# Mutating a minibinder against ribosomal silencing factor RsfS

A tryptophan on one of the target's strands is the most distinctive residue of this site, which also includes helices and loops. The target is ribosomal silencing factor RsfS from Bacteroidota, and the binder is a 77-residue minibinder. All structures and outcomes here are computed, and none has been tested experimentally.

Target sequence: MNDTKNLVETITKGIQEKKGHGIVIADLSKIDGTICQYFVICHGNSPQQVEAIAESVSDYVREIHGEKPINCAGLGNNLWVAIDYADVLVHIFIPETREYYDLEHLWEDAKLTRIADLD

Starting binder: MKKEEKRKRRKKKIKKFFKELRDAAKQLKKGELDAETAKAVIDIFEAPALAILNKKDREEWAKLLEKLKELYKKLLK

Modelled complex:
């Protein structure tokens, strides 16, 4: 199992810890010209939950892999937070923003894996 | 659905993202945004940069976003 899939698993756990919704993993490795291997897409139901999910992801990755994000965008208003781990890009939305940009449809030629919400 | 058709749809959606960025720059030039709102708009466009995976498109996005940030800095003066 390679380090990138382990990173995706850790990110997923971080999202689940703060009850992130609608987790989709997009495997981009077969799309020409991409600079990363995976998107991990989810949403929180409020800007506050989006921020909490982002913090949890960063904490889990830091604790388990010792990695800090290369870049993090969208903190503050928390309508769309993107966390850059080079090979994996995490996208955390509020629901309206997720629907508007619809990254899952944008990247539907990737291999999409949907992870059921924890209740 | 064919892979080529899906790639063309993605290209078209990315062009729409570029239009949104250019429209935001026009609003900022017109003085239609206060400093706090302008910052929030700029922050919104930081995340789409990470959704653009084509190298040339990402580079063009970065250039346009830098132009928007330069307009924002002029607003603060």
């Amino acid at each position: 199992m390679n380090d990138t899939k382990n990173l995706v698993e850790t990110i997923t756990k971080g999202i689940q810890e703060k009850k992130g919704h609608g987790i989709v993993i997009a495997d981009l490795s077969k799309i020409d010209g991409t600079i990363c291997q995976y998107f991990v897409i989810c949403h929180g139901n409020s800007p506050q939950q989006v921020e909490a999910i982002a913090e949890s992801v960063s904490d889990y990755v830091r604790e388990i892999h010792g990695e800090k994000p290369i870049n993090c965008a969208g903190l503050g208003n928390n309508l769309w937070v993107a966390i850059d781990y080079a090979d994996v890009l995490v996208h955390i939305f509020i629901p309206e923003t997720r629907e508007y940009y619809d990254l899952e449809h944008l990247w539907e030629d990737a291999k999409l894996t949907r992870i059921a919400d924890l209740d | 659905m064919k892979k080529e058709e899906k790639r063309k749809r993605r290209k078209k959606k990315i062009k729409k993202f570029f239009k949104e960025l250019r429209d935001a720059a026009k609003q900022l030039k017109k003085g239609e945004l206060d400093a706090e709102t302008a910052k929030a708009v700029i922050d919104i466009f930081e995340a789409p940069a990470l959704a653009i995976l084509n190298k040339k498109d990402r580079e063009e996005w970065a250039k346009l976003l830098e132009k928007l940030k330069e307009l924002y800095k002029k607003l603060l003066k």

Each trial mutates the template, meaning the best binder so far. The first template has no reliably modelled position on the target.

## Trial 1: D to Q at position 43

Problem: Binder D43, in helix 2, has no established contacts. Is this mutation neutral for predicted binding?

Solution: No, it is predicted to be detrimental, and is dropped. With neither design reliably placed, contacts cannot explain why.

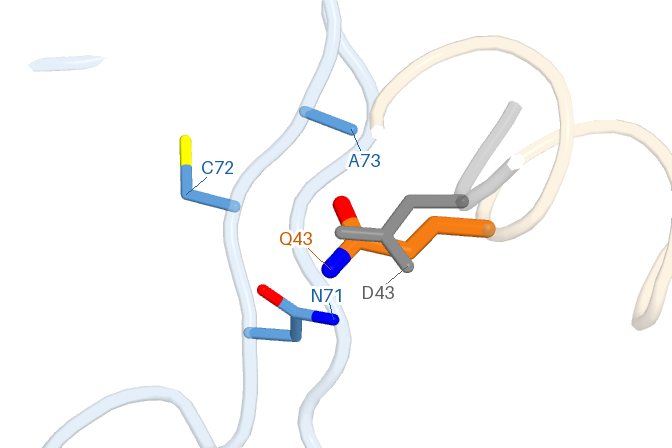
D to Q at position 43 near target N71, C72 and A73, with the old binder overlaid on the new pose (old side chain gray, new orange, target blue). Here and below, any dashes link polar atoms that lie close in one sampled model; the text counts only contacts that most of the models share.

## Trial 2: R to H at position 7 and L to H at position 53

Problem: Binder R7 (helix 1) and L53 (a loop) have no known partners. What is the likely effect?

Solution: Likely a loss in binding, so the template stays. Placement remains uncertain, and neither histidine can be singled out.

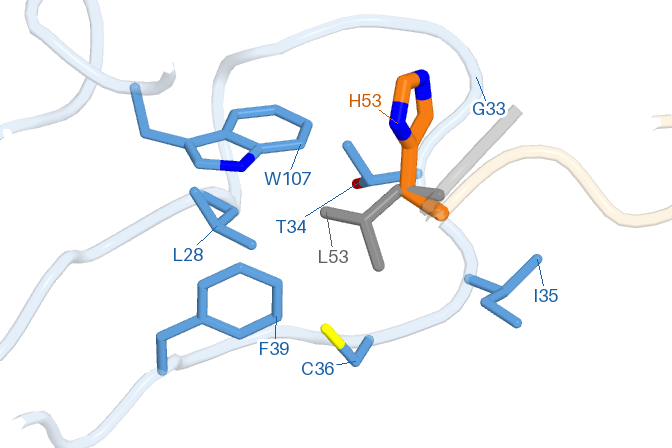
L to H at position 53, with target L28, T34, F39 and W107.

## Trial 3: R to M at position 9

Problem: Binder R9, in helix 1, has no established contacts. What does methionine do to predicted binding?

Solution: It leaves predicted binding about unchanged and is not kept. Removing this charge does not settle the pose.

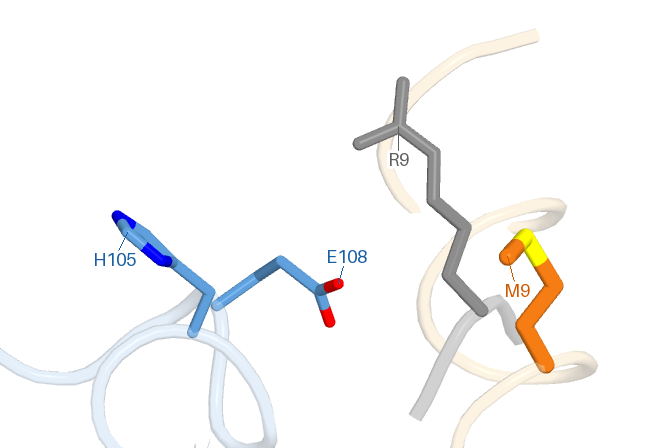
R to M at position 9, with target H105 and E108.

## Trial 4: R to P at position 10 and R to K at position 58

Problem: Binder R10 (helix 1) and R58 (helix 3) lack defined partners. Would these mutations make a poorer binder in the model?

Solution: Yes, a poorer one is predicted, and both are discarded. The pose stays unresolved. Proline may disrupt helix 1, though its effect is not isolated.

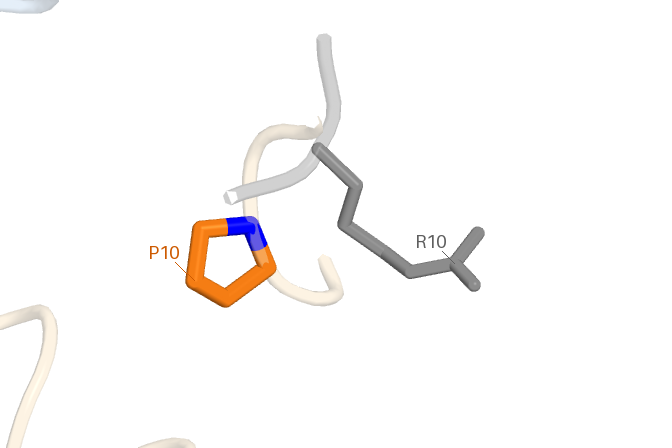
R to P at position 10, with the old binder overlaid on the new pose and no target residue close enough to draw.

## Trial 5: E to D at position 46

Problem: Binder E46, in helix 2, has no assignable contacts. What happens to predicted binding if it is shortened?

Solution: Predicted binding stays put, as does the template. The shorter acid brings no dependable pose.

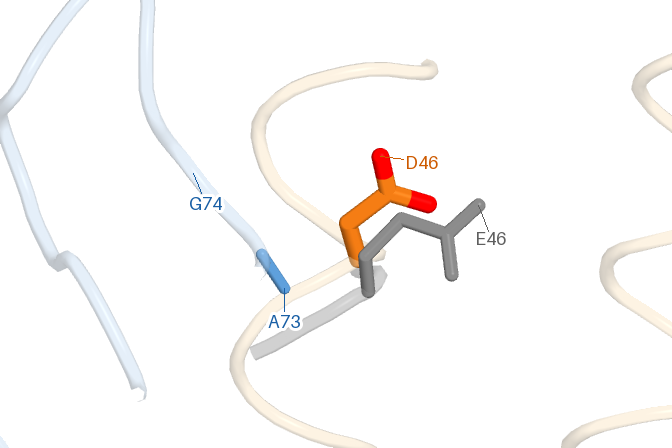
E to D at position 46, with target A73 and G74.

## Trial 6: E to Q at position 20 and L to A at position 50

Problem: Binder E20 (helix 1) and L50 (helix 2) have no known partners. Is predicted binding tighter, looser or the same?

Solution: Looser, by prediction, so neither is kept. A charge and some hydrophobic bulk go together, and there is no trustworthy pose to show which matters.

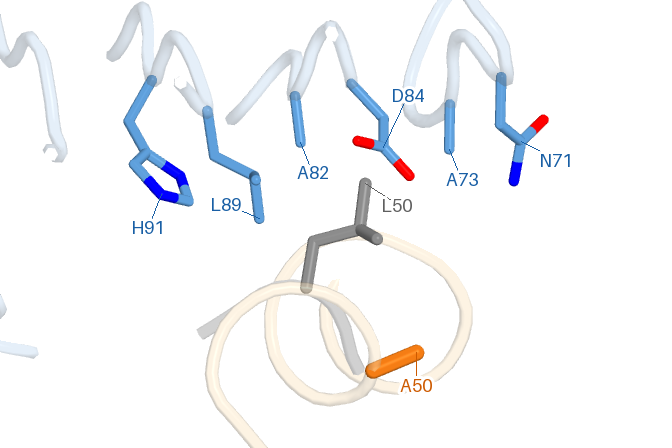
L to A at position 50, with target A82, D84, L89 and H91.

## Trial 7: R to E at position 10 and I to L at position 44

Problem: Binder R10 (helix 1) and I44 (helix 2) have no established contacts. Is this pair neutral for predicted binding?

Solution: No, it is predicted to be beneficial, and becomes the template. The binder now takes a definite position. Its E10 packs against target W107 and E108 and hydrogen bonds to the E108 backbone, while L44 grazes target N77, L79, W80 and Y101. Glutamate may fit this loop better than arginine, but neither mutation is isolated.

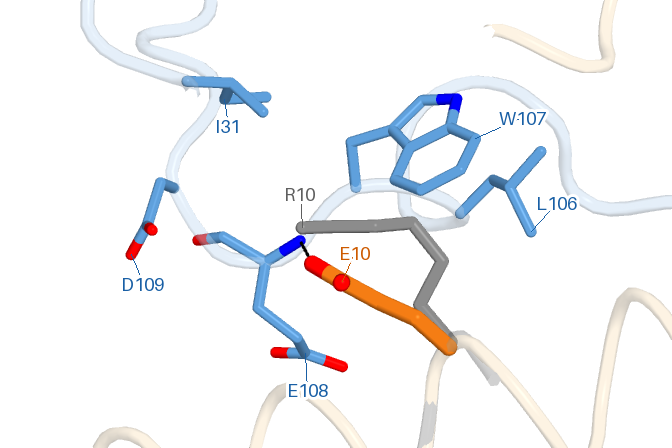
R to E at position 10, with target L106, W107, E108 and D109.

## Trial 8: L to R at position 44 and I to R at position 52

Problem: Binder L44 brushes target N77, L79, W80 and Y101, and loop residue I52 brushes target W107. What is the likely effect?

Solution: Likely a large loss in binding, so the template stands. The defined pose disappears, perhaps because these largely nonpolar surroundings accommodate charge poorly.

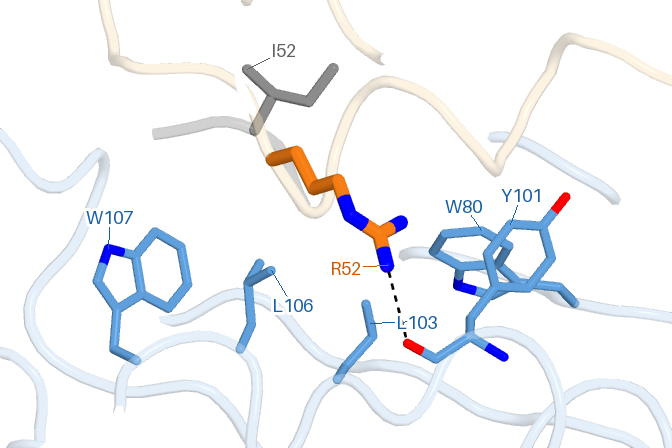
I to R at position 52, with target W80, L103, L106 and W107.

## Trial 9: M to R at position 1

Problem: Binder M1, at the chain's start, makes no lasting target contact. What does arginine do to predicted binding?

Solution: It impairs predicted binding and is dropped. The pose becomes uncertain, which the contacts do not explain.

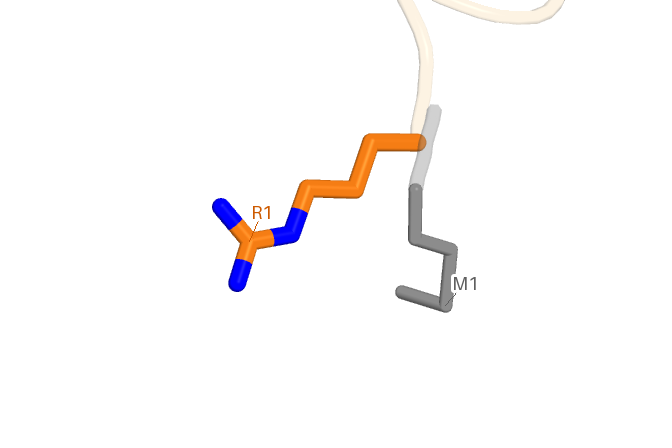
M to R at position 1, overlaid on the earlier pose, with no target residue close enough to draw.

## Trial 10: R to F at position 9

Problem: Binder R9 now lightly touches target E108. Would phenylalanine make a poorer binder in the model?

Solution: Yes, a poorer one is predicted, with no reliable pose, so R9 stays. Attraction to the acidic E108 may be lost. Methionine was neutral here, but in a template with no settled pose to lose.

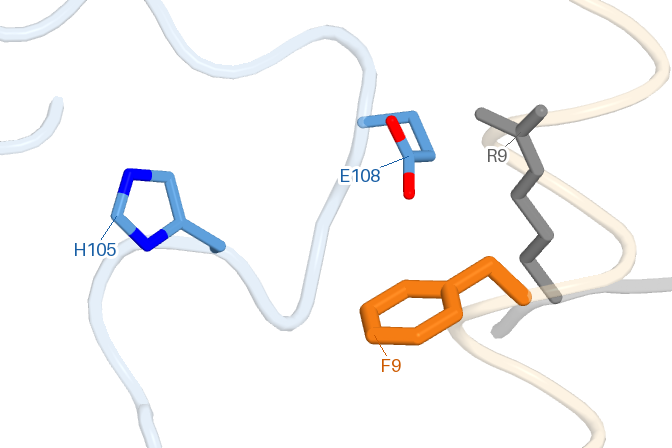
R to F at position 9, overlaid on the earlier pose, with target H105 and E108.

## Trial 11: P to D at position 48 and L to F at position 50

Problem: In binder helix 2, P48 rests on target W80, and L50 on target A82 and D84. What happens to predicted binding?

Solution: Predicted binding decreases sharply, and both are rejected. The binder loses its placement. Aspartate may suit the tryptophan ring poorly, or phenylalanine may crowd the target's strands.

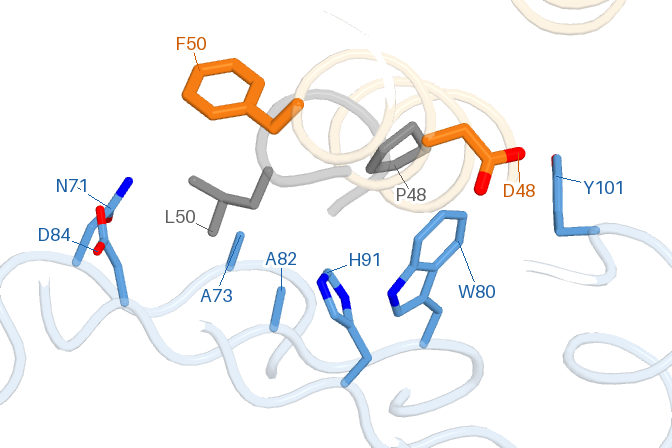
P to D at position 48 and L to F at position 50, overlaid on the earlier pose, with target W80, A82, D84 and H91.

## Trial 12: A to E at position 40 and E to S at position 46

Problem: In binder helix 2, the A40 backbone hydrogen bonds to target N77, and E46 lies against target A73. Is predicted binding tighter, looser or the same?

Solution: Much looser, by prediction, so the template holds. No dependable pose survives. Serine may be too short to reach A73, or the added acid may be unwelcome.

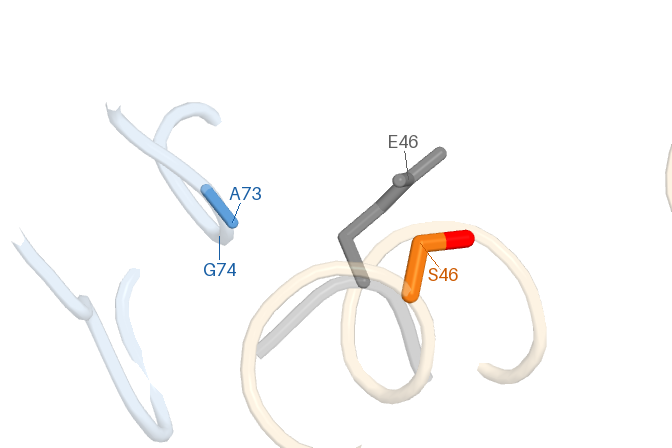
E to S at position 46, overlaid on the earlier pose, with target A73 and G74.

## Trial 13: F to W at position 17

Problem: Binder F17, in helix 1, packs against target Y101. Is this mutation neutral for predicted binding?

Solution: No, it is predicted to be strongly beneficial, and becomes the template. Binder W17 contacts target W80 and L106 as well as Y101, so the larger ring probably fills this hydrophobic patch better. Elsewhere, binder R9 gains a salt bridge with target E108, and binder L53 meets target I31.

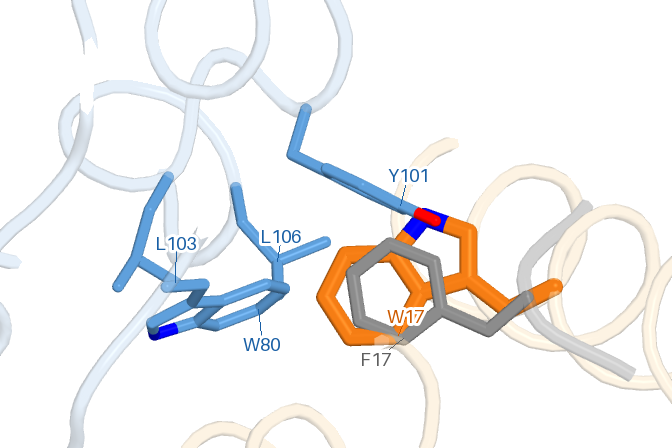
F to W at position 17, with target W80, Y101, L103 and L106.

## Trial 14: E to R at position 10 and D to Q at position 43

Problem: Binder E10 packs on target W107 and hydrogen bonds to the E108 backbone, while binder D43 rests against target N77. What is the likely effect?

Solution: Likely a loss in binding, so neither is kept. Binder R10 packs against target L106 and W107, bonds to the L106 backbone and forms a salt bridge with D109. Binder Q43 hydrogen bonds to target N77, and W17 and L53 add packing. However, binder K6 and R7 lose their bridges to D109, and I14 loses target L106. Arginine may be competing with its neighbors, so new contacts need not mean a net gain.

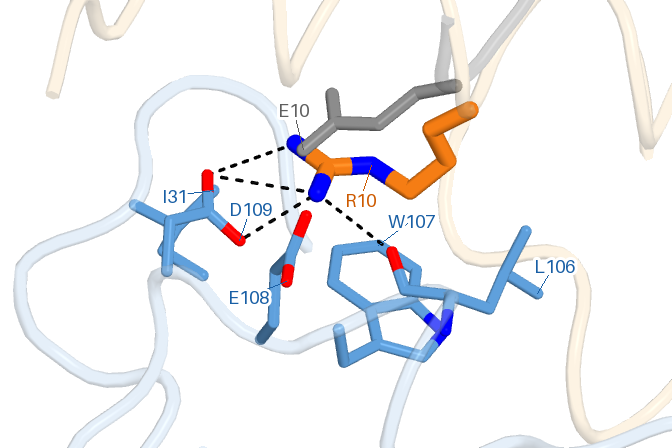
E to R at position 10, with target L106, W107, E108 and D109.

## Trial 15: D to Q at position 43 and K to R at position 55

Problem: Binder D43 rests against target N77, and K55, in helix 3, has no lasting partner. What does this pair do to predicted binding?

Solution: It enhances predicted binding and becomes the template. Binder Q43 keeps the packing and adds hydrogen bonds to target N77, including its backbone, while R55 grazes target I35. Glutamine's longer amide may suit this loop, but it also featured in trials 1 and 14, so any benefit depends on context and may be shared with R55.

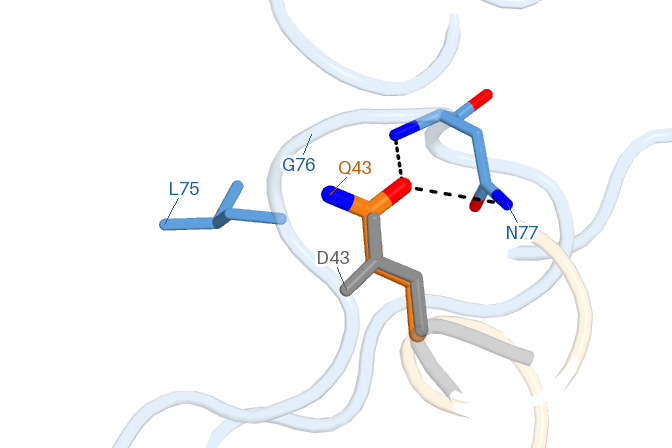
D to Q at position 43, with target L75, G76 and N77.

## Trial 16: A to D at position 40 and L to P at position 53

Problem: The binder's A40 backbone bonds to target N77, and L53 nestles among target L28, I31, T34, F39 and W107. Would these mutations make a poorer binder in the model?

Solution: Yes, a poorer one is predicted, and both are dropped. Binder D40 keeps the backbone bond, but P53 retains only W107. Binder E20 gains a hydrogen bond to target Y101, while I14, E46 and L50 lose contacts with target W107, G74 and H91, respectively. Proline probably underfills the pocket, although aspartate may contribute.

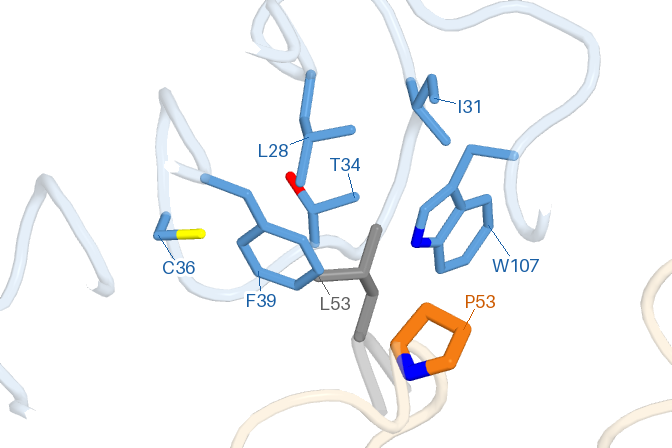
L to P at position 53, with target L28, I31, T34, F39 and W107.

## What this target wants

The best design comes from trial 15 and carries E10, W17, Q43, L44 and R55. It is confidently placed and predicted to bind far better than the start.

Final binder: MKKEEKRKREKKKIKKWFKELRDAAKQLKKGELDAETAKAVIQLFEAPALAILNRKDREEWAKLLEKLKELYKKLLK

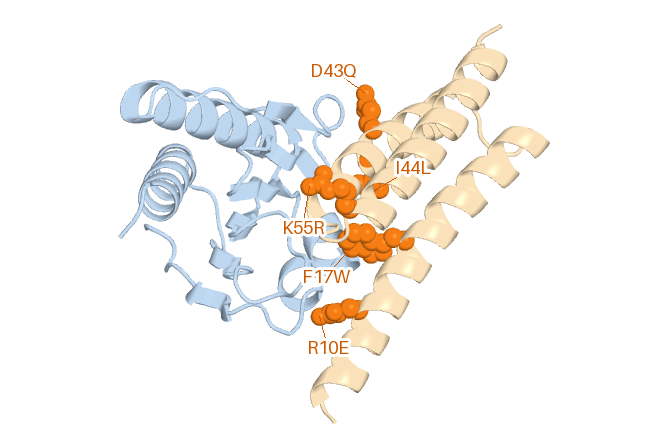
The final complex, with the target pale blue, the binder pale orange and side chains that differ from the start as orange spheres.

The predictions favor a hydrophobic center. The clearest evidence is for tryptophan at binder position 17, against target W80, Y101 and L106. Binder L44, A47, P48 and A51 also cover W80. Leucines at binder positions 50 and 53 pack against target A82 and D84 and the pocket around I31, F39 and W107, respectively.

At the edges, the predictions favor complementary polar groups. Basic binder residues K6, R7 and R9 pair with target E108 and D109, while glutamate at position 10 bonds to the E108 backbone. Binder Q43 bonds to target N77, and E46 to the target's G74 backbone.

They disfavor arginine at binder position 1 and phenylalanine at 9. On weaker evidence from paired mutations, they also disfavor charges at 40, 44, 48 and 52, serine at 46, arginine or proline at 10, and replacing the leucines at 50 and 53.